Antibody variants against 8-oxo-dGTP diphosphatase

A tyrosine on a strand of the target meets two heavy-chain loops of the starting antibody Fv. The target is 8-oxo-dGTP diphosphatase from Phycisphaerae. All structures and outcomes here are model predictions, with no experiment behind them. Residues are numbered sequentially along each chain, not by an antibody scheme.

Target sequence: MFCEYASHQQKNQLALSAMTKSVACAIIQNDVGQILIGQRQEEGSLPGYWEFPGGGVEPGELPRQAVIREVEEELGVRGVLKAEAEIITIDPRFKLHFFEVTISETPEALYHQELRWVWPKELHDFKMPPGDEPVLQRLAQEALPD

Starting design, the initial incumbent: VH: QVQLQESGPGLVKPSETLSLTCTVSGFSVSSYWLHWVRQAPGKGLEWLGVIMTKGKTKYNTPFTSRLTISVDTSKNQFSLKLSSVTAADTAVYYCARLESTSLDHWGQGTLVTVSS VL: EIVLTQSPDFQSVTPKEKVTITCRASQSLIFFIHWYQQKPDQSPKLLIKHATQLESGIPSRFSGSGSGTDFTLTINSLEAEDAATYYCQQAFYFPATFGQGTKLEIK

The first variant is heavy-chain W33E/light-chain F94K. Trp33 in CDR-H1 lies against target Gly48, Tyr49 and Lys127, while Phe94 in CDR-L3 rests on target Pro47. Predicted binding is much weaker, and the antibody can no longer be placed reliably. Charged side chains probably cannot replace this aromatic packing, though either mutation could be responsible.

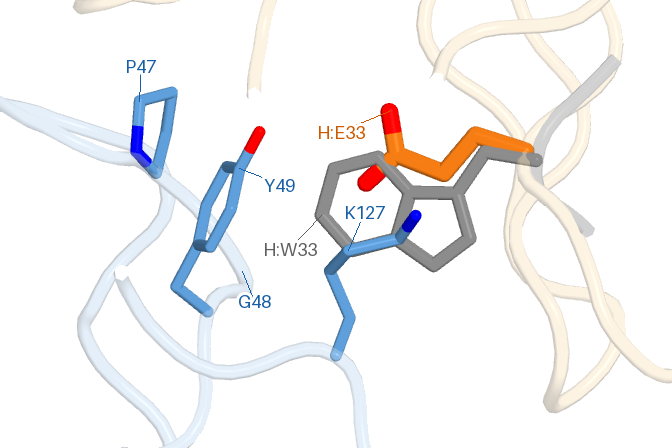
Heavy-chain W33E overlaid on the incumbent's pose, with the old side chain gray, the new one orange, and target Pro47, Gly48, Tyr49 and Lys127 blue. These views use one predicted model apiece and draw its polar contacts as dashes; the text follows the consensus of the predictions, so the two can differ.

Next comes heavy-chain E99Y/light-chain F31M. Glu99 in CDR-H3 only grazes target Lys127, and Phe31 in CDR-L1 covers target Ile90 and Phe94. The calculation strongly disfavors the pair. No dependable binding geometry emerges, so contacts cannot explain the loss.

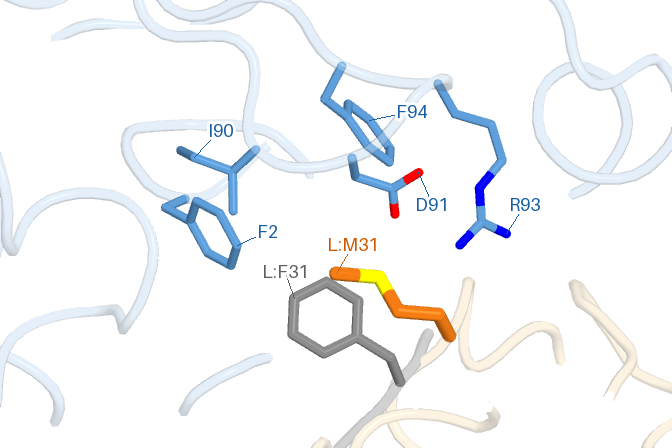
Light-chain F31M near target Ile90, Asp91, Arg93 and Phe94.

Heavy-chain T57S/E99D trims Thr57 in CDR-H2, which has no lasting target contact, and Glu99, at the fringe of target Lys127. Predicted binding is essentially unchanged, and the incumbent stays. Ser57 finds no partner and Asp99 still just brushes the lysine, as might be expected of conservative changes at the periphery.

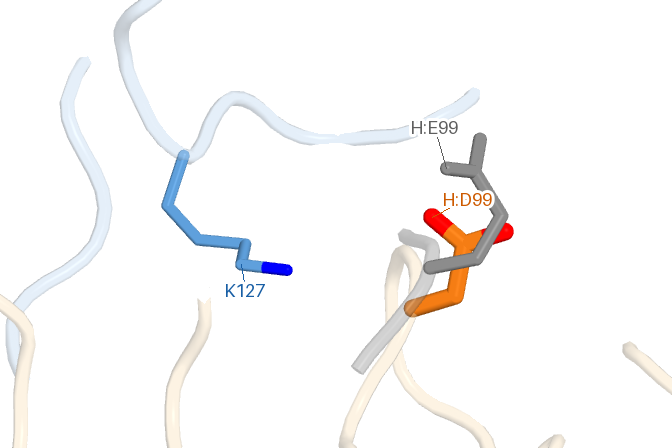
Heavy-chain E99D beside target Lys127.

Light-chain F31I/F32V shrinks two CDR-L1 side chains: Phe31, on target Ile90 and Phe94, and Phe32, on target Leu46 and Pro130. Predicted binding is stronger, and this variant becomes the incumbent. Ile31 keeps only the Ile90 contact, and Val32 has no steady partner. Elsewhere, heavy-chain Lys54 gains a salt bridge to target Glu114, light-chain Ser67 settles against target Asp91, and heavy-chain Leu98 trades its backbone hydrogen bond to target Lys127 for packing. Removing bulk may let the rest of the antibody seat better.

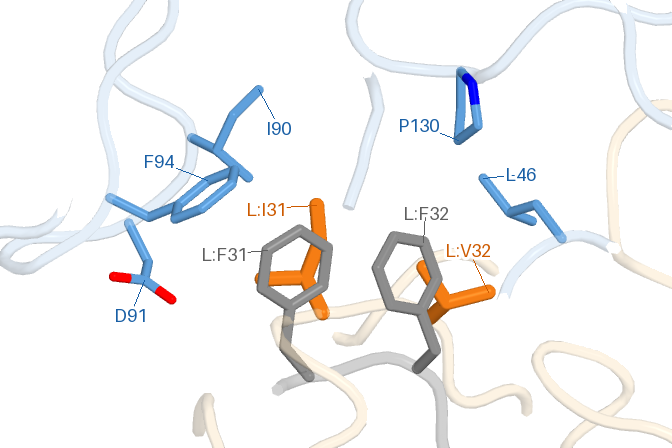
Light-chain F31I/F32V with target Leu46, Ile90, Asp91, Phe94 and Pro130.

Heavy-chain E99D is then tried alone, with Glu99 now lacking any consistent contact. The calculation has no real preference, so Glu99 is kept. Asp99 skims target Lys127, apparently too lightly to matter.

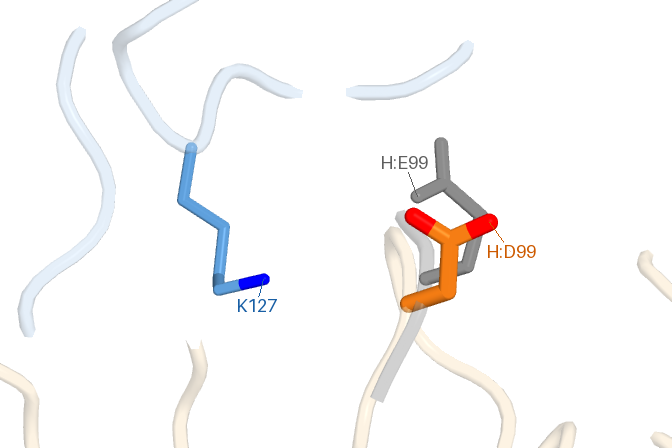
Heavy-chain E99D and target Lys127.

Heavy-chain K58R/light-chain F94L changes Lys58 in CDR-H2, which has no stable contact, and the CDR-L3 ring on target Pro47. The pair is favored by the calculation, and both mutations are carried forward. Arg58 hydrogen-bonds to the backbone of target Glu42 and Leu94 still covers the proline, although heavy-chain Lys54 loses its bridge to target Glu114. Arginine's reach plausibly helps while leucine preserves the nonpolar contact, but their contributions cannot be separated.

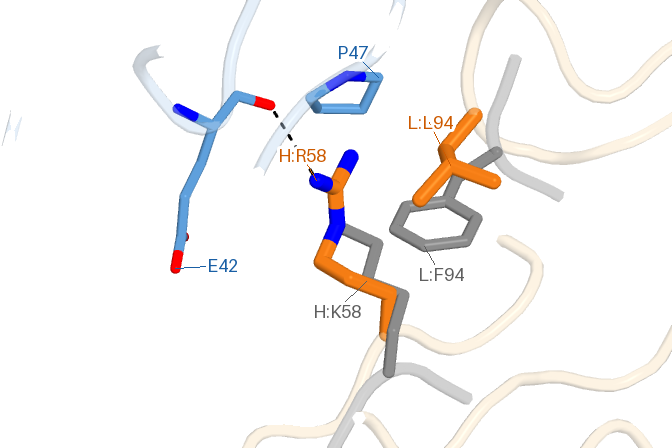
Heavy-chain K58R/light-chain F94L with target Glu42 and Pro47.

Heavy-chain Y32E replaces a CDR-H1 tyrosine that makes no persistent contact. Predicted binding strengthens, and the mutation joins the incumbent. Glu32 forms a salt bridge with target Lys127, and heavy-chain Leu98 returns from packing against that lysine to its backbone hydrogen bond. The gain likely comes from giving an idle position a charge complementary to the target loop.

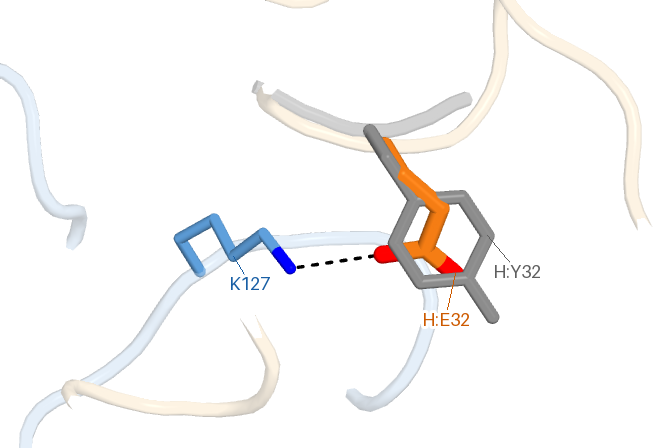
Heavy-chain Y32E beside target Lys127.

Heavy-chain L98E puts another acid nearby, at the CDR-H3 leucine with the backbone hydrogen bond to target Lys127. The calculation disfavors it. Glu98 keeps that bond and adds one to target Tyr49. However, the backbone hydrogen bond to Tyr49 shifts from heavy-chain Ser100 to Thr101, which loses its packing on target Pro130. Disturbing the loop and desolvating a carboxylate may cost more than the new bond returns.

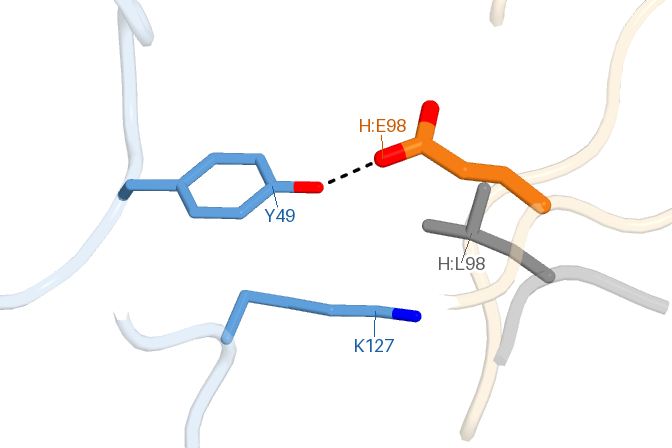
Heavy-chain L98E with target Tyr49 and Lys127.

Light-chain I30D alters the CDR-L1 isoleucine that leans on target Phe94. Predicted binding is weaker. Asp30 still touches the ring and even gains a salt bridge to target Lys21, which suggests that a nonpolar partner for the phenylalanine is worth more than this charge pair.

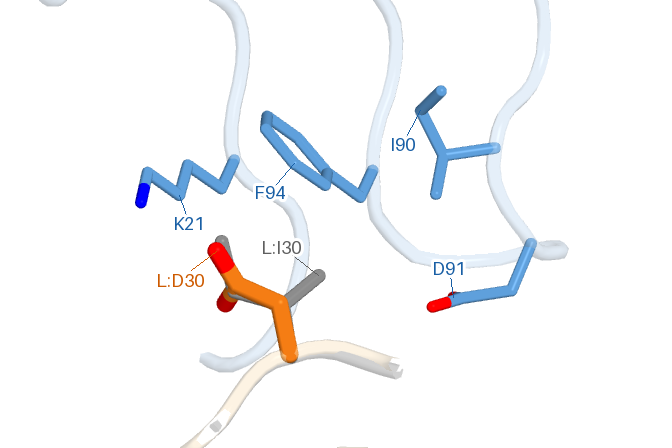
Light-chain I30D among target Lys21, Ile90, Asp91 and Phe94.

Heavy-chain W33H/K54D shrinks the ring spanning target Gly48, Tyr49 and Lys127, and reverses a positive CDR-H2 charge close to target Arg116. This variant is heavily disfavored by the calculation, which finds no trustworthy placement for it. An aspartate should in principle relieve the repulsion, so loss of the broad tryptophan surface is the likelier cause, though it is not isolated.

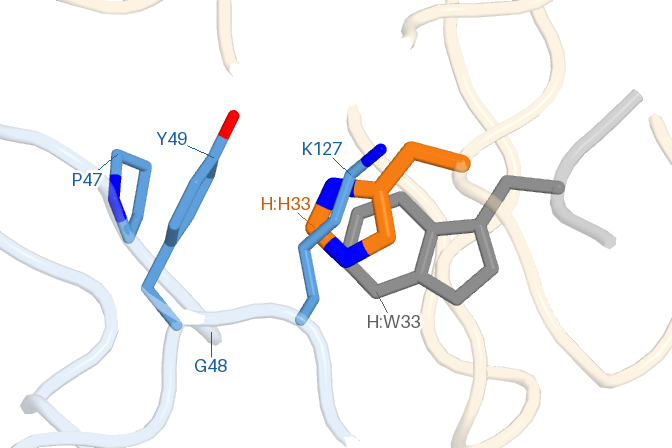
Heavy-chain W33H with target Pro47, Gly48, Tyr49 and Lys127.

Heavy-chain S100H/light-chain Y93N changes Ser100 in CDR-H3, with its backbone hydrogen bond to target Tyr49, and Tyr93 in CDR-L3, which lies over target Gly44 and Ser45. Predicted binding weakens sharply. His100 retains the backbone bond, whereas Asn93 scarcely reaches the target loop. Losing the flat ring over these small residues is a plausible cause, but the bulkier histidine may contribute.

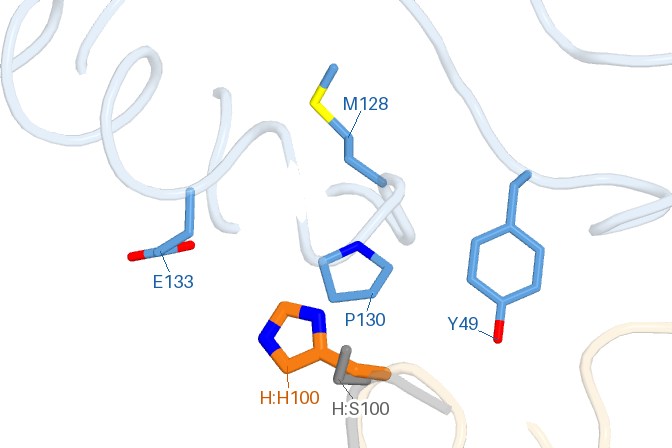
Heavy-chain S100H near target Tyr49, Met128, Pro130 and Glu133.

Heavy-chain M52R/light-chain F92Y follows. Met52 in CDR-H2 has no regular partner, while Phe92 in CDR-L3 packs against target Ser45 and Leu46 and shares a backbone-to-backbone hydrogen bond with the latter. Predicted binding stays about level, and neither mutation is kept. Arg52 bridges to target Glu42 and bonds to the backbone of target Pro47, Tyr92 adds target Phe2 to the old contacts, and heavy-chain Lys56 gains a hydrogen bond to target Gln113. The contacts do not explain why these additions bring no benefit.

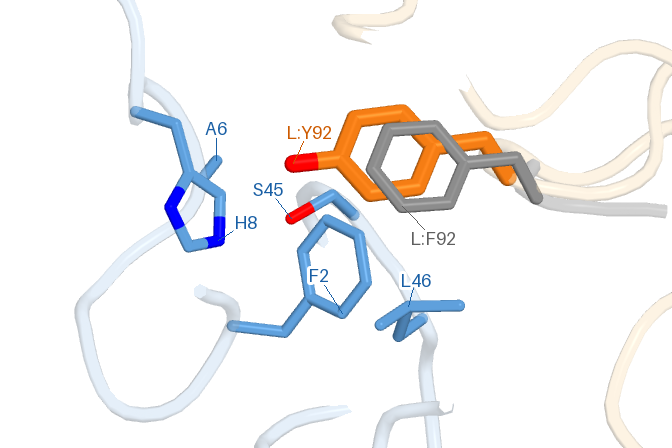
Light-chain F92Y near target Phe2, Ser45 and Leu46.

Light-chain I30M/F92N replaces the isoleucine on target Phe94 and the ring on target Ser45 and Leu46. The combination is disfavored by the calculation. Met30 holds its contact and also reaches target Met1, while Asn92 keeps the backbone bond but loses the packing. That lost packing may account for the result, although methionine could also fit less well.

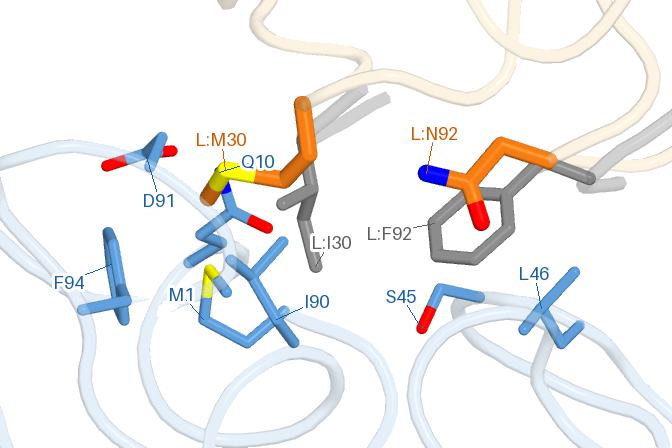
Light-chain I30M/F92N with target Met1, Ser45, Leu46 and Phe94.

Heavy-chain R58K/light-chain I30F reverts Arg58, which by now both salt-bridges to target Glu42 and bonds to its backbone, and enlarges the isoleucine on target Phe94. Predicted binding is far weaker. Lys58 packs against Glu42 and keeps the salt bridge but lacks the backbone bond, and Phe30 touches target Phe2 as well as Phe94. The missing bond, added bulk in CDR-L1, or both could be responsible.

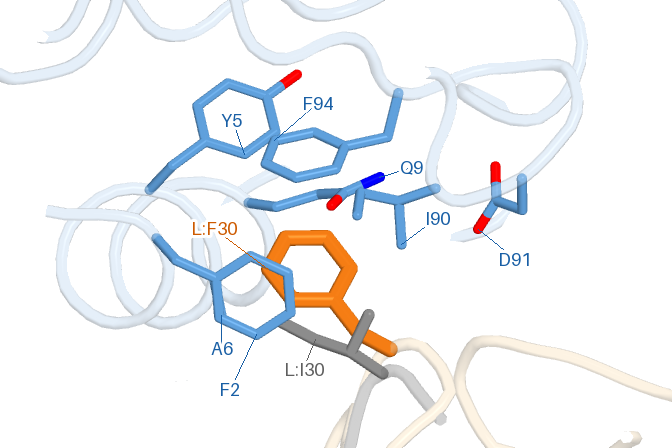
Light-chain I30F near target Phe2, Ile90, Asp91 and Phe94.

The best design overall carries heavy-chain Y32E/K58R and light-chain F31I/F32V/F94L. Its predicted binding is much stronger than that of the starting design, and its interface is modelled with confidence.

Final design: VH: QVQLQESGPGLVKPSETLSLTCTVSGFSVSSEWLHWVRQAPGKGLEWLGVIMTKGKTRYNTPFTSRLTISVDTSKNQFSLKLSSVTAADTAVYYCARLESTSLDHWGQGTLVTVSS VL: EIVLTQSPDFQSVTPKEKVTITCRASQSLIIVIHWYQQKPDQSPKLLIKHATQLESGIPSRFSGSGSGTDFTLTINSLEAEDAATYYCQQAFYLPATFGQGTKLEIK

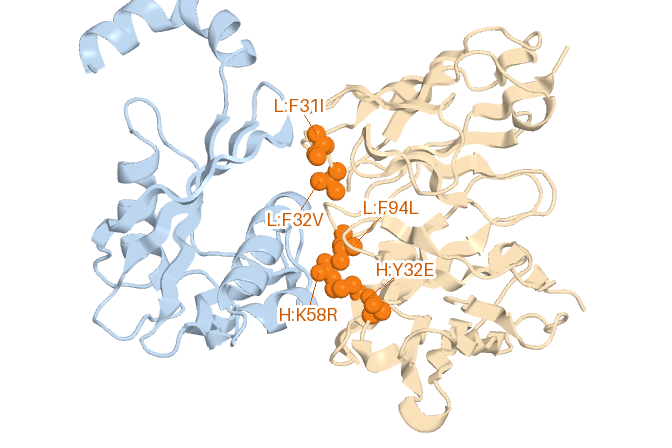
The whole final complex, with the target pale blue, the antibody pale orange and side chains that differ from the start as orange spheres.

The predictions favor a binder that covers the target stretch from Gly44 to Tyr49 with aromatic side chains, namely heavy-chain Trp33, light-chain Tyr93 and phenylalanine or tyrosine at light-chain position 92, although the evidence for each comes from paired mutations. Leucine at light-chain position 94 suffices for target Pro47. Around this core, they favor an acid at heavy-chain position 32 for target Lys127 and arginine at heavy-chain position 58 for target Glu42. Moderately sized aliphatic residues are preferred at light-chain positions 30 to 32, near target Ile90 and Phe94.

The calculation disfavors variants that swap the core aromatics for smaller polar residues, or that place an acid at heavy-chain position 98 or light-chain position 30, even when that acid gains a hydrogen bond or salt bridge.